Interviewer: The target is the type IV secretion system putative lipoprotein virB7: MKRIIPAIFLMLLLTGCSRDLKAVYSNENGSPVKQGGAKPFTFEVYSELEIVKIRTYHWNDGKGSPAGDIILVGADGKERRRWNAEAKTGRNGVASAIWEAETGIILKPGRYSVKTSDDRTWSYNEASLGAGFTSIYTQK

The starting nanobody, numbered sequentially along its chain, is: EVKLVESGGGLVQPGGSLRLSCAASGSISRLYEMGWYRQTPGKQRDLVADITYDGRPIYGDSVKGRFTISRDNTKNTVYLQMNSLKPEDTAVYYCYGETFLGNEYWGQGTQVTVSS

Predicted starting complex, target first:
Amino acid sequence: MKRIIPAIFLMLLLTGCSRDLKAVYSNENGSPVKQGGAKPFTFEVYSELEIVKIRTYHWNDGKGSPAGDIILVGADGKERRRWNAEAKTGRNGVASAIWEAETGIILKPGRYSVKTSDDRTWSYNEASLGAGFTSIYTQK
Amino acid sequence: EVKLVESGGGLVQPGGSLRLSCAASGSISRLYEMGWYRQTPGKQRDLVADITYDGRPIYGDSVKGRFTISRDNTKNTVYLQMNSLKPEDTAVYYCYGETFLGNEYWGQGTQVTVSS
Repeated sequence: MKRIIPAIFLMLLLTGCSRDLKAVYSNENGSPVKQGGAKPFTFEVYSELEIVKIRTYHWNDGKGSPAGDIILVGADGKERRRWNAEAKTGRNGVASAIWEAETGIILKPGRYSVKTSDDRTWSYNEASLGAGFTSIYTQK
Repeated sequence: EVKLVESGGGLVQPGGSLRLSCAASGSISRLYEMGWYRQTPGKQRDLVADITYDGRPIYGDSVKGRFTISRDNTKNTVYLQMNSLKPEDTAVYYCYGETFLGNEYWGQGTQVTVSS
């Protein structure tokens, strides 16, 4: 795989409330990924929390995946929210390797899961216990 | 949360050597790439060296052949061996890490000064 020098953009004027994000839940890791049937990513909310972004990883053997939906599911198994994701280019220039949703919702304490509309391209490995790579963000 | 802490900076004469270390704490296995950028006042940060989890390095053009990056995943540490230092290598050196999902982490920086 050809390595691409990372580009860093310095945002000198960003007082940016919405651009200063913290990954509050994340199950990704640096080990090689697999595709072909990721499990949902489950997380616990212990106090009221606004989440502003969700990203899922779809390397798919270097092919990427056209963006579909990112879906938030409650403890009862029912869909709470669904977003049409925007595709972002991942590492090494892989188009549509990252799906991104602008969420802007407040979660009450409880158990939630993230699912995607395409579990077969959703990246995972043993270190993530088979759950698809997901990062969920709050405002810093 | 990943926290990156640099060490090893200082003052050195031209032609000398320094070794920088960056220890990462927290969810260290999350970092796919680790490396070093440097910055002089009034300029953008420039890539010095970057290395993947499986040990594949990239170097900035101005340091190829003089600097060596290495990574020890068991110690969650990345190293930069800087040889044949020149005055133009003077900068603040920042440890950098990135995940597959594009989450970026930066150290606080360590000053390297190459001067007589």

All structures and binding outcomes here are computed predictions, not measurements.

The first step changes the binder's CDR3 loop: E to Q at position 98, T to F at 99 and F to R at 100. What happens?

Designer: It is predicted to destabilize the complex greatly. In the starting design, binder E98 forms a salt bridge with target R91, while T99 and the backbone of F100 hydrogen-bond to target E28. The variant has no reliable placement, so the damage cannot be traced to one substitution.

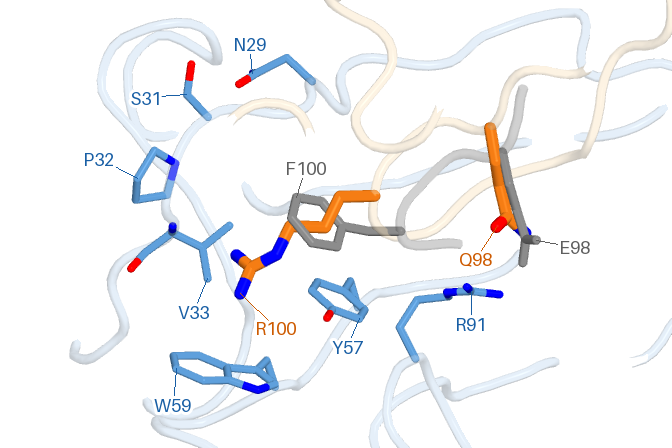
F to R at position 100 and E to Q at 98 are overlaid on the earlier pose near target N29, Y57 and R91, with old side chains gray, new ones orange and target residues blue. In every panel, a dashed line is a polar contact in that particular model; some don't hold up in repeat predictions, and the text doesn't count them.

Interviewer: What about Y to S at position 32, E to T at 98, T to I at 99 and N to R at 103?

Designer: That scores far below the start. Binder Y32 only grazes the target, but N103 hydrogen-bonds to target E28, S135 and Y137. Replacing it while removing the charge at 98 and the hydroxyl at 99 may dismantle a polar network, though no dependable structure confirms this.

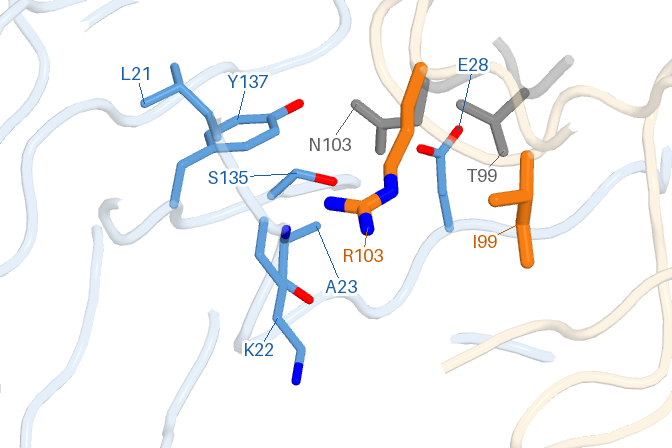
N to R at position 103 and T to I at 99 are overlaid on the earlier pose near target E28, S135 and Y137.

Interviewer: And R to S at position 56, T to S at 99 and L to Y at 101?

Designer: The calculation strongly disfavors it. Binder R56 originally lies against target R3, and L101 nestles among target E28, R55, T56, Y57, I98, T134 and S135. Tyrosine may be too bulky for that pocket, but the new arrangement is uncertain and the substitutions come together.

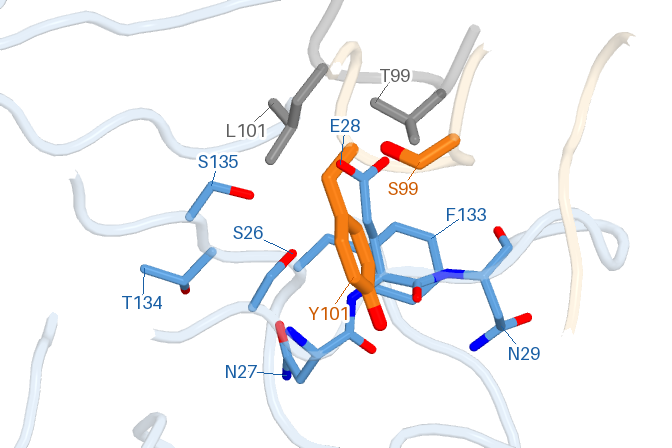
L to Y at position 101 and T to S at 99 are overlaid on the earlier pose near target E28, T134 and S135.

Interviewer: What does I to L at position 51, in CDR2, do alone?

Designer: The predicted effect is negative. Binder I51 only brushes target R3, and the variant cannot be placed with confidence. The contacts do not explain this loss.

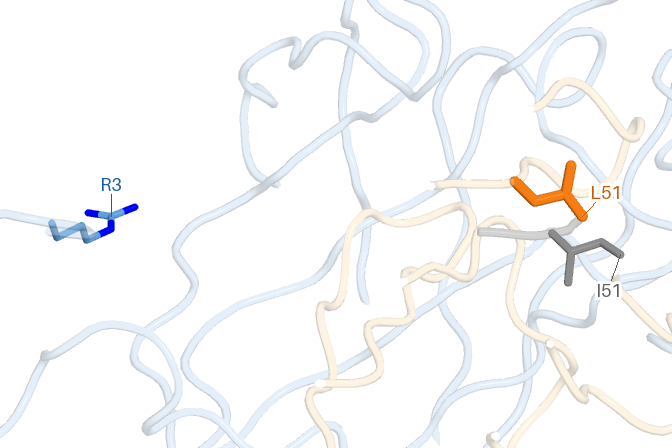
I to L at position 51 is shown with target R3.

Interviewer: How about E to L at position 33, Y to I at 53 and F to Y at 100?

Designer: Together they score far below the start. Binder E33 forms salt bridges with target R3 and R91, Y53 rests on target G30 and S31, and F100 meets the rings of target Y57 and F133. All three binding loops change at once, and no clear pose emerges to separate their effects.

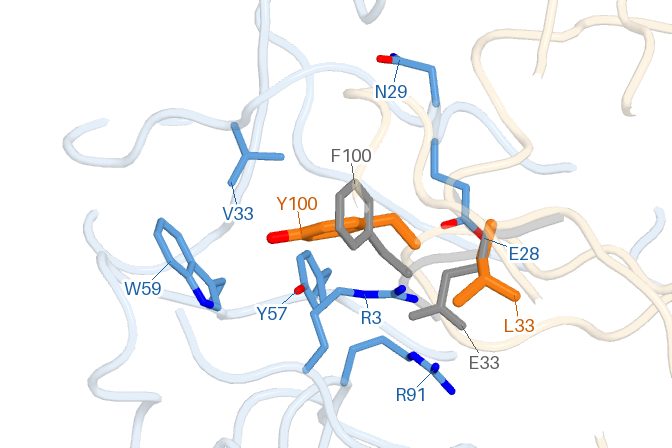
F to Y at position 100 and E to L at 33 are overlaid on the earlier pose near target R3, Y57 and R91.

Interviewer: Suppose F to Y at position 100 comes with Y to D at 32 and Y to R at 53?

Designer: This is also heavily disfavored. Both original binder tyrosines sit by target G30, and charged replacements may suit that loop less well than flat rings. The new contacts are unresolved, and the hydroxyl added at 100 could also contribute.

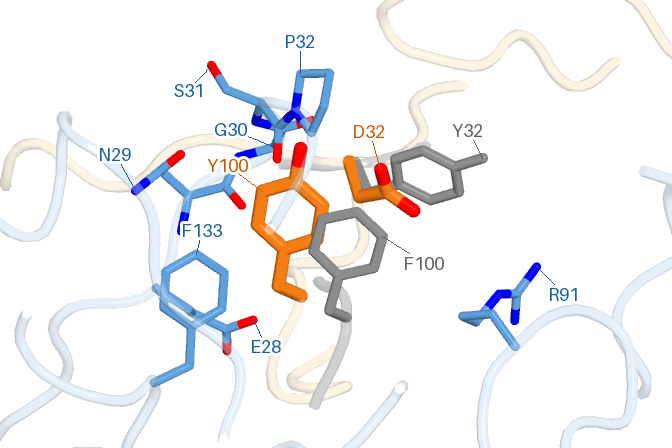
F to Y at position 100 and Y to D at 32 are overlaid on the earlier pose near target G30, R91 and F133.

Interviewer: What about just L to I at position 101?

Designer: It is predicted to destabilize the complex severely. Besides filling its pocket, binder L101 makes backbone hydrogen bonds to target E28 and R55, whereas the variant finds no convincing fit. Isoleucine is equally large but branches closer to the backbone, which suggests that shape matters here.

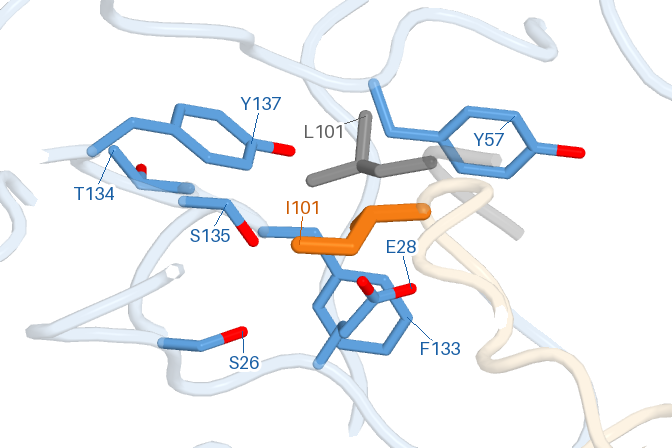
L to I at position 101 is overlaid on the earlier pose near target E28, Y57 and S135.

Interviewer: Next come R to D at position 30, R to W at 56 and L to S at 101. How do they fare?

Designer: The predicted effect is strongly negative. Binder R30 originally hydrogen-bonds to the backbone of target S26, and aspartate is shorter and oppositely charged. Serine would probably leave the pocket around binder position 101 underfilled, although there is no trustworthy pose to check.

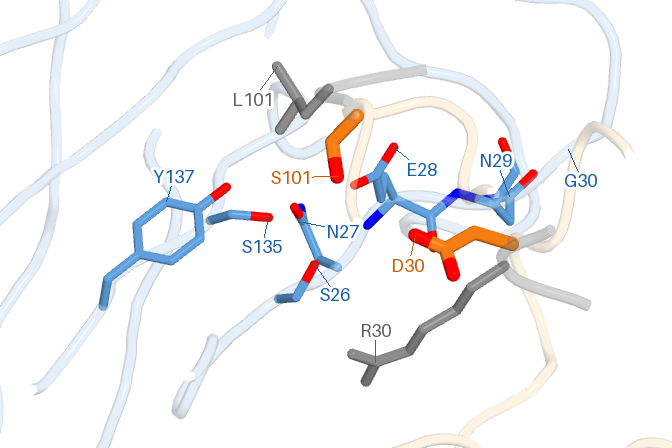
L to S at position 101 and R to D at 30 are overlaid on the earlier pose near target S26, E28 and S135.

Interviewer: And R to K at position 56, L to F at 101 and G to H at 102?

Designer: That scores far below the start, which remains the running best. Lysine keeps the charge at 56, while rings replace binder L101 and G102, which skims target R55. Crowding is plausible, but the variant's position is uncertain.

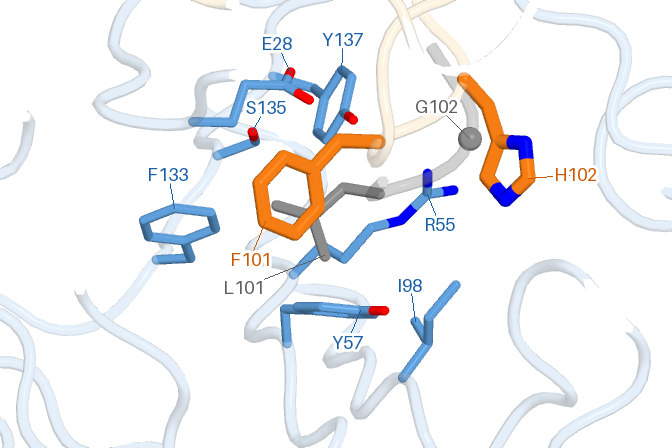
L to F at position 101 and G to H at 102 are shown with target R55, Y57 and I98.

Interviewer: What does E to V at position 33, in CDR1, do?

Designer: It is predicted to stabilize the complex and becomes the running best. The salt bridges from this position to target R3 and R91 give way to valine packing against R91. Binder T52 and L47 lose their packing against target R3 and I5 respectively, and binder R56 no longer sits near the like charge of R3. The gain may come from nonpolar contact with R91, reduced repulsion, or both.

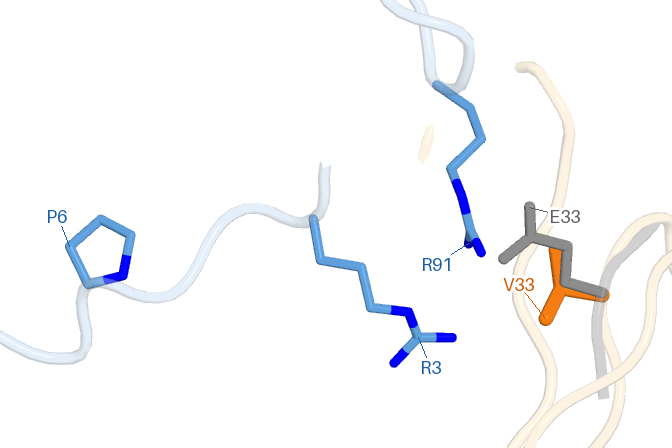
E to V at position 33 is shown with target R3, P6 and R91.

Interviewer: On that background, what about Y to W at position 53, T to S at 99 and F to R at 100?

Designer: The calculation favors it, and all three carry forward. Binder W53 still rests on target G30 and S31, and S99 keeps the hydrogen bond to target E28 but loses the packing. R100 retains the backbone bond to E28, lies against target V33, Y57 and F133, and adds hydrogen bonds to the backbone of target N29, G30 and S31.

Arginine's long stem and polar tip seem to suit this mix of rings and exposed backbone. Still, its effect is not isolated, and it also appears in the disfavored first step.

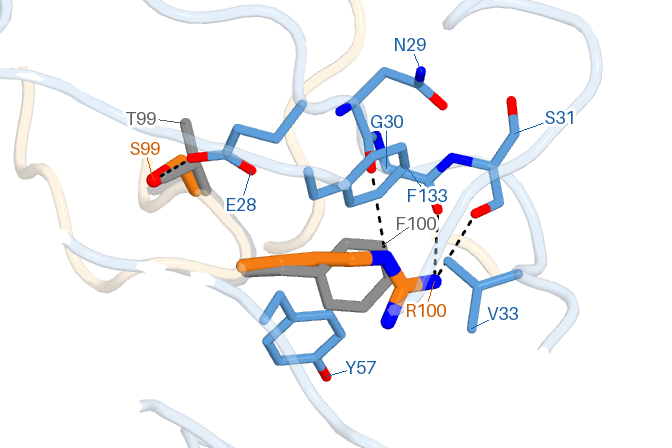
F to R at position 100 and T to S at 99 are shown with target E28, N29, G30, S31 and Y57.

Interviewer: Then I to W at position 58, R to Q at 100 and L to F at 101?

Designer: This scores far below the running best. Binder I58 has no persistent contact to lose, but glutamine may lack arginine's reach, and phenylalanine may fit the leucine pocket poorly. Without a settled pose, both remain inferences.

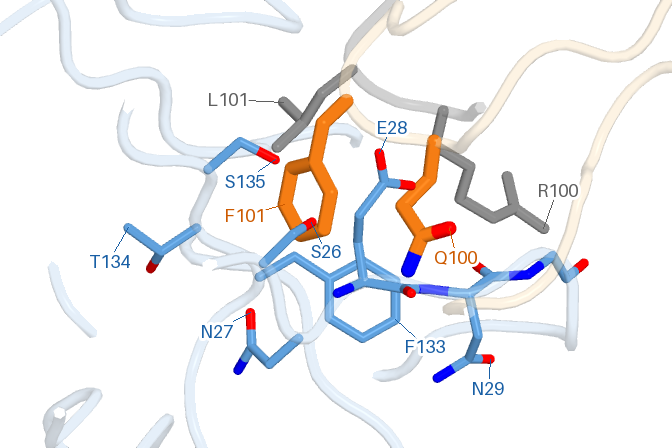
L to F at position 101 and R to Q at 100 are overlaid on the earlier pose near target E28, G30 and F133.

Interviewer: How about R to N at position 30, W to Q at 53 and S to R at 99?

Designer: A large destabilization is predicted. In the running best, binder R30 bonds backbone to backbone with target G30, W53 covers that same loop, and S99 bonds to target E28. Arginine might seem a natural partner for E28, yet position 99 may lack room. The variant's contacts are too uncertain to tell.

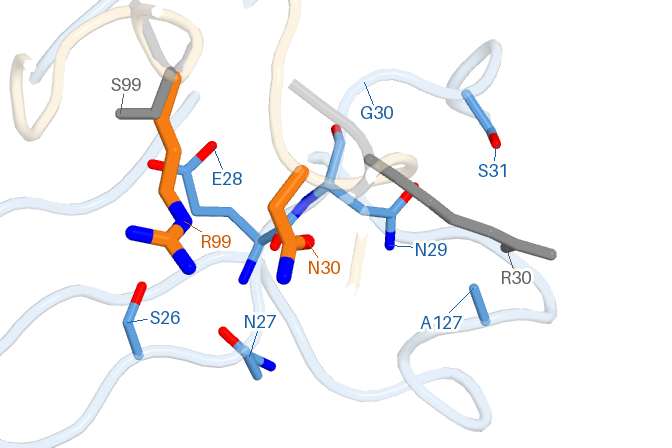
R to N at position 30 and S to R at 99 are overlaid on the earlier pose near target S26, E28 and G30.

Interviewer: What happens with G to L at position 102 alone?

Designer: It is strongly disfavored by the calculation. Like glycine, the leucine makes only glancing contact with target R55, and the binder shifts on the target. In this setting, the added bulk apparently disturbs the fit without gaining useful packing.

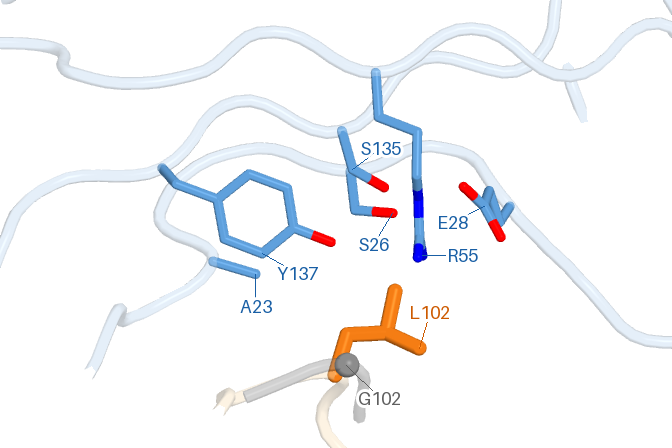
G to L at position 102 is shown near target E28, R55 and Y137, with the old binder overlaid on the new pose.

Interviewer: And L to V at position 101?

Designer: It scores below the running best. Valine keeps the backbone bond to target R55 and still touches E28, R55 and Y57, but loses the backbone bond to E28 and the packing against target T56, I98, T134 and S135. Binder R100 gains contacts with target N29 and Y57, apparently too little to offset an underfilled pocket.

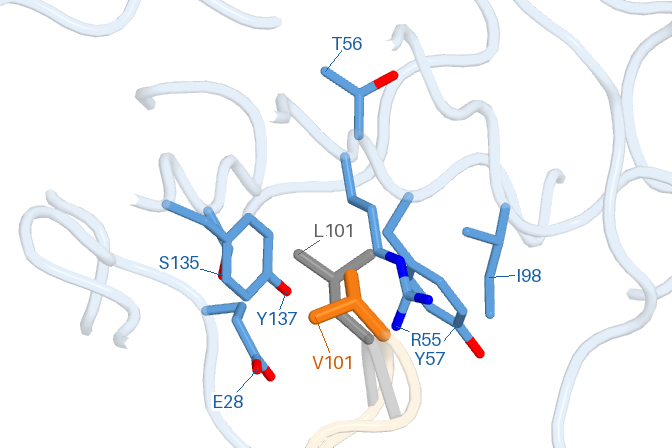
L to V at position 101 is shown with target E28, R55, Y57 and I98.

Interviewer: What about R to S at position 56, I to T at 58, S to T at 99 and G to L at 102?

Designer: The predicted effect is positive, making this the running best. Binder positions 56 and 58 have no lasting target contact before or after. T99 keeps the hydrogen bond to target E28 and restores packing there, and L102 now reaches target I98, while binder E98 loses its packing against target R91. Since L102 alone is strongly disfavored, its effect seems to depend on the accompanying substitutions, though which ones is unclear.

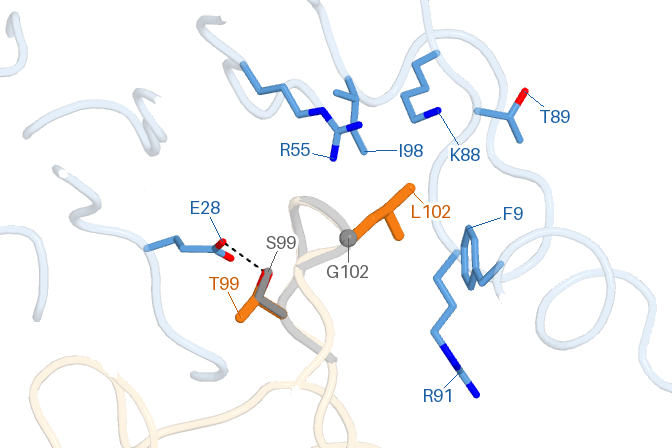
G to L at position 102 and S to T at 99 are shown with target E28, R55 and I98.

Interviewer: Which design is best overall?

Designer: That one, which scores far above the start and has a confidently predicted interface. It carries V33, W53, S56, T58, R100 and L102, with position 99 back to threonine: EVKLVESGGGLVQPGGSLRLSCAASGSISRLYVMGWYRQTPGKQRDLVADITWDGSPTYGDSVKGRFTISRDNTKNTVYLQMNSLKPEDTAVYYCYGETRLLNEYWGQGTQVTVSS

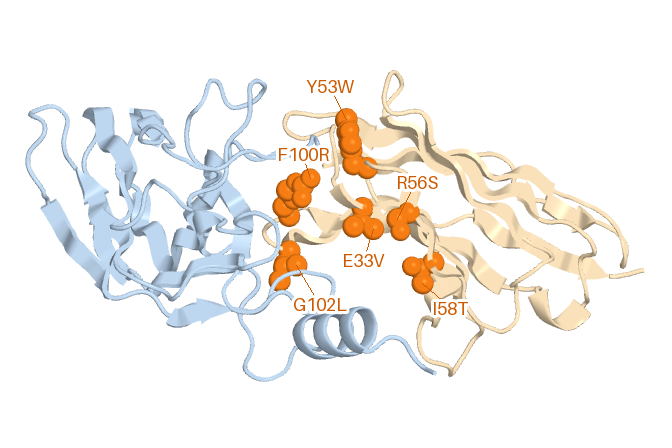
The final complex shows the target in pale blue and the binder in pale orange, with side chains that differ from the start as orange spheres.

Interviewer: So what does this target want from a binder?

Designer: The predictions favor a CDR3 built around target E28. That means a small hydroxyl side chain at binder position 99, arginine at 100 to bond with the target backbone from N29 to S31, leucine in the pocket at 101, and asparagine at 103 for target E28 and Y137. Around that core, they favor an aromatic ring at binder position 53 against target G30 and S31, and valine at 33 against target R91, whose charge is met by binder D50 and E98.

They argue most clearly against replacing L101, where even isoleucine and valine are disfavored. Bulky residues at 99 appear only in disfavored combinations, and leucine at 102 is favored only alongside the substitutions at 56, 58 and 99.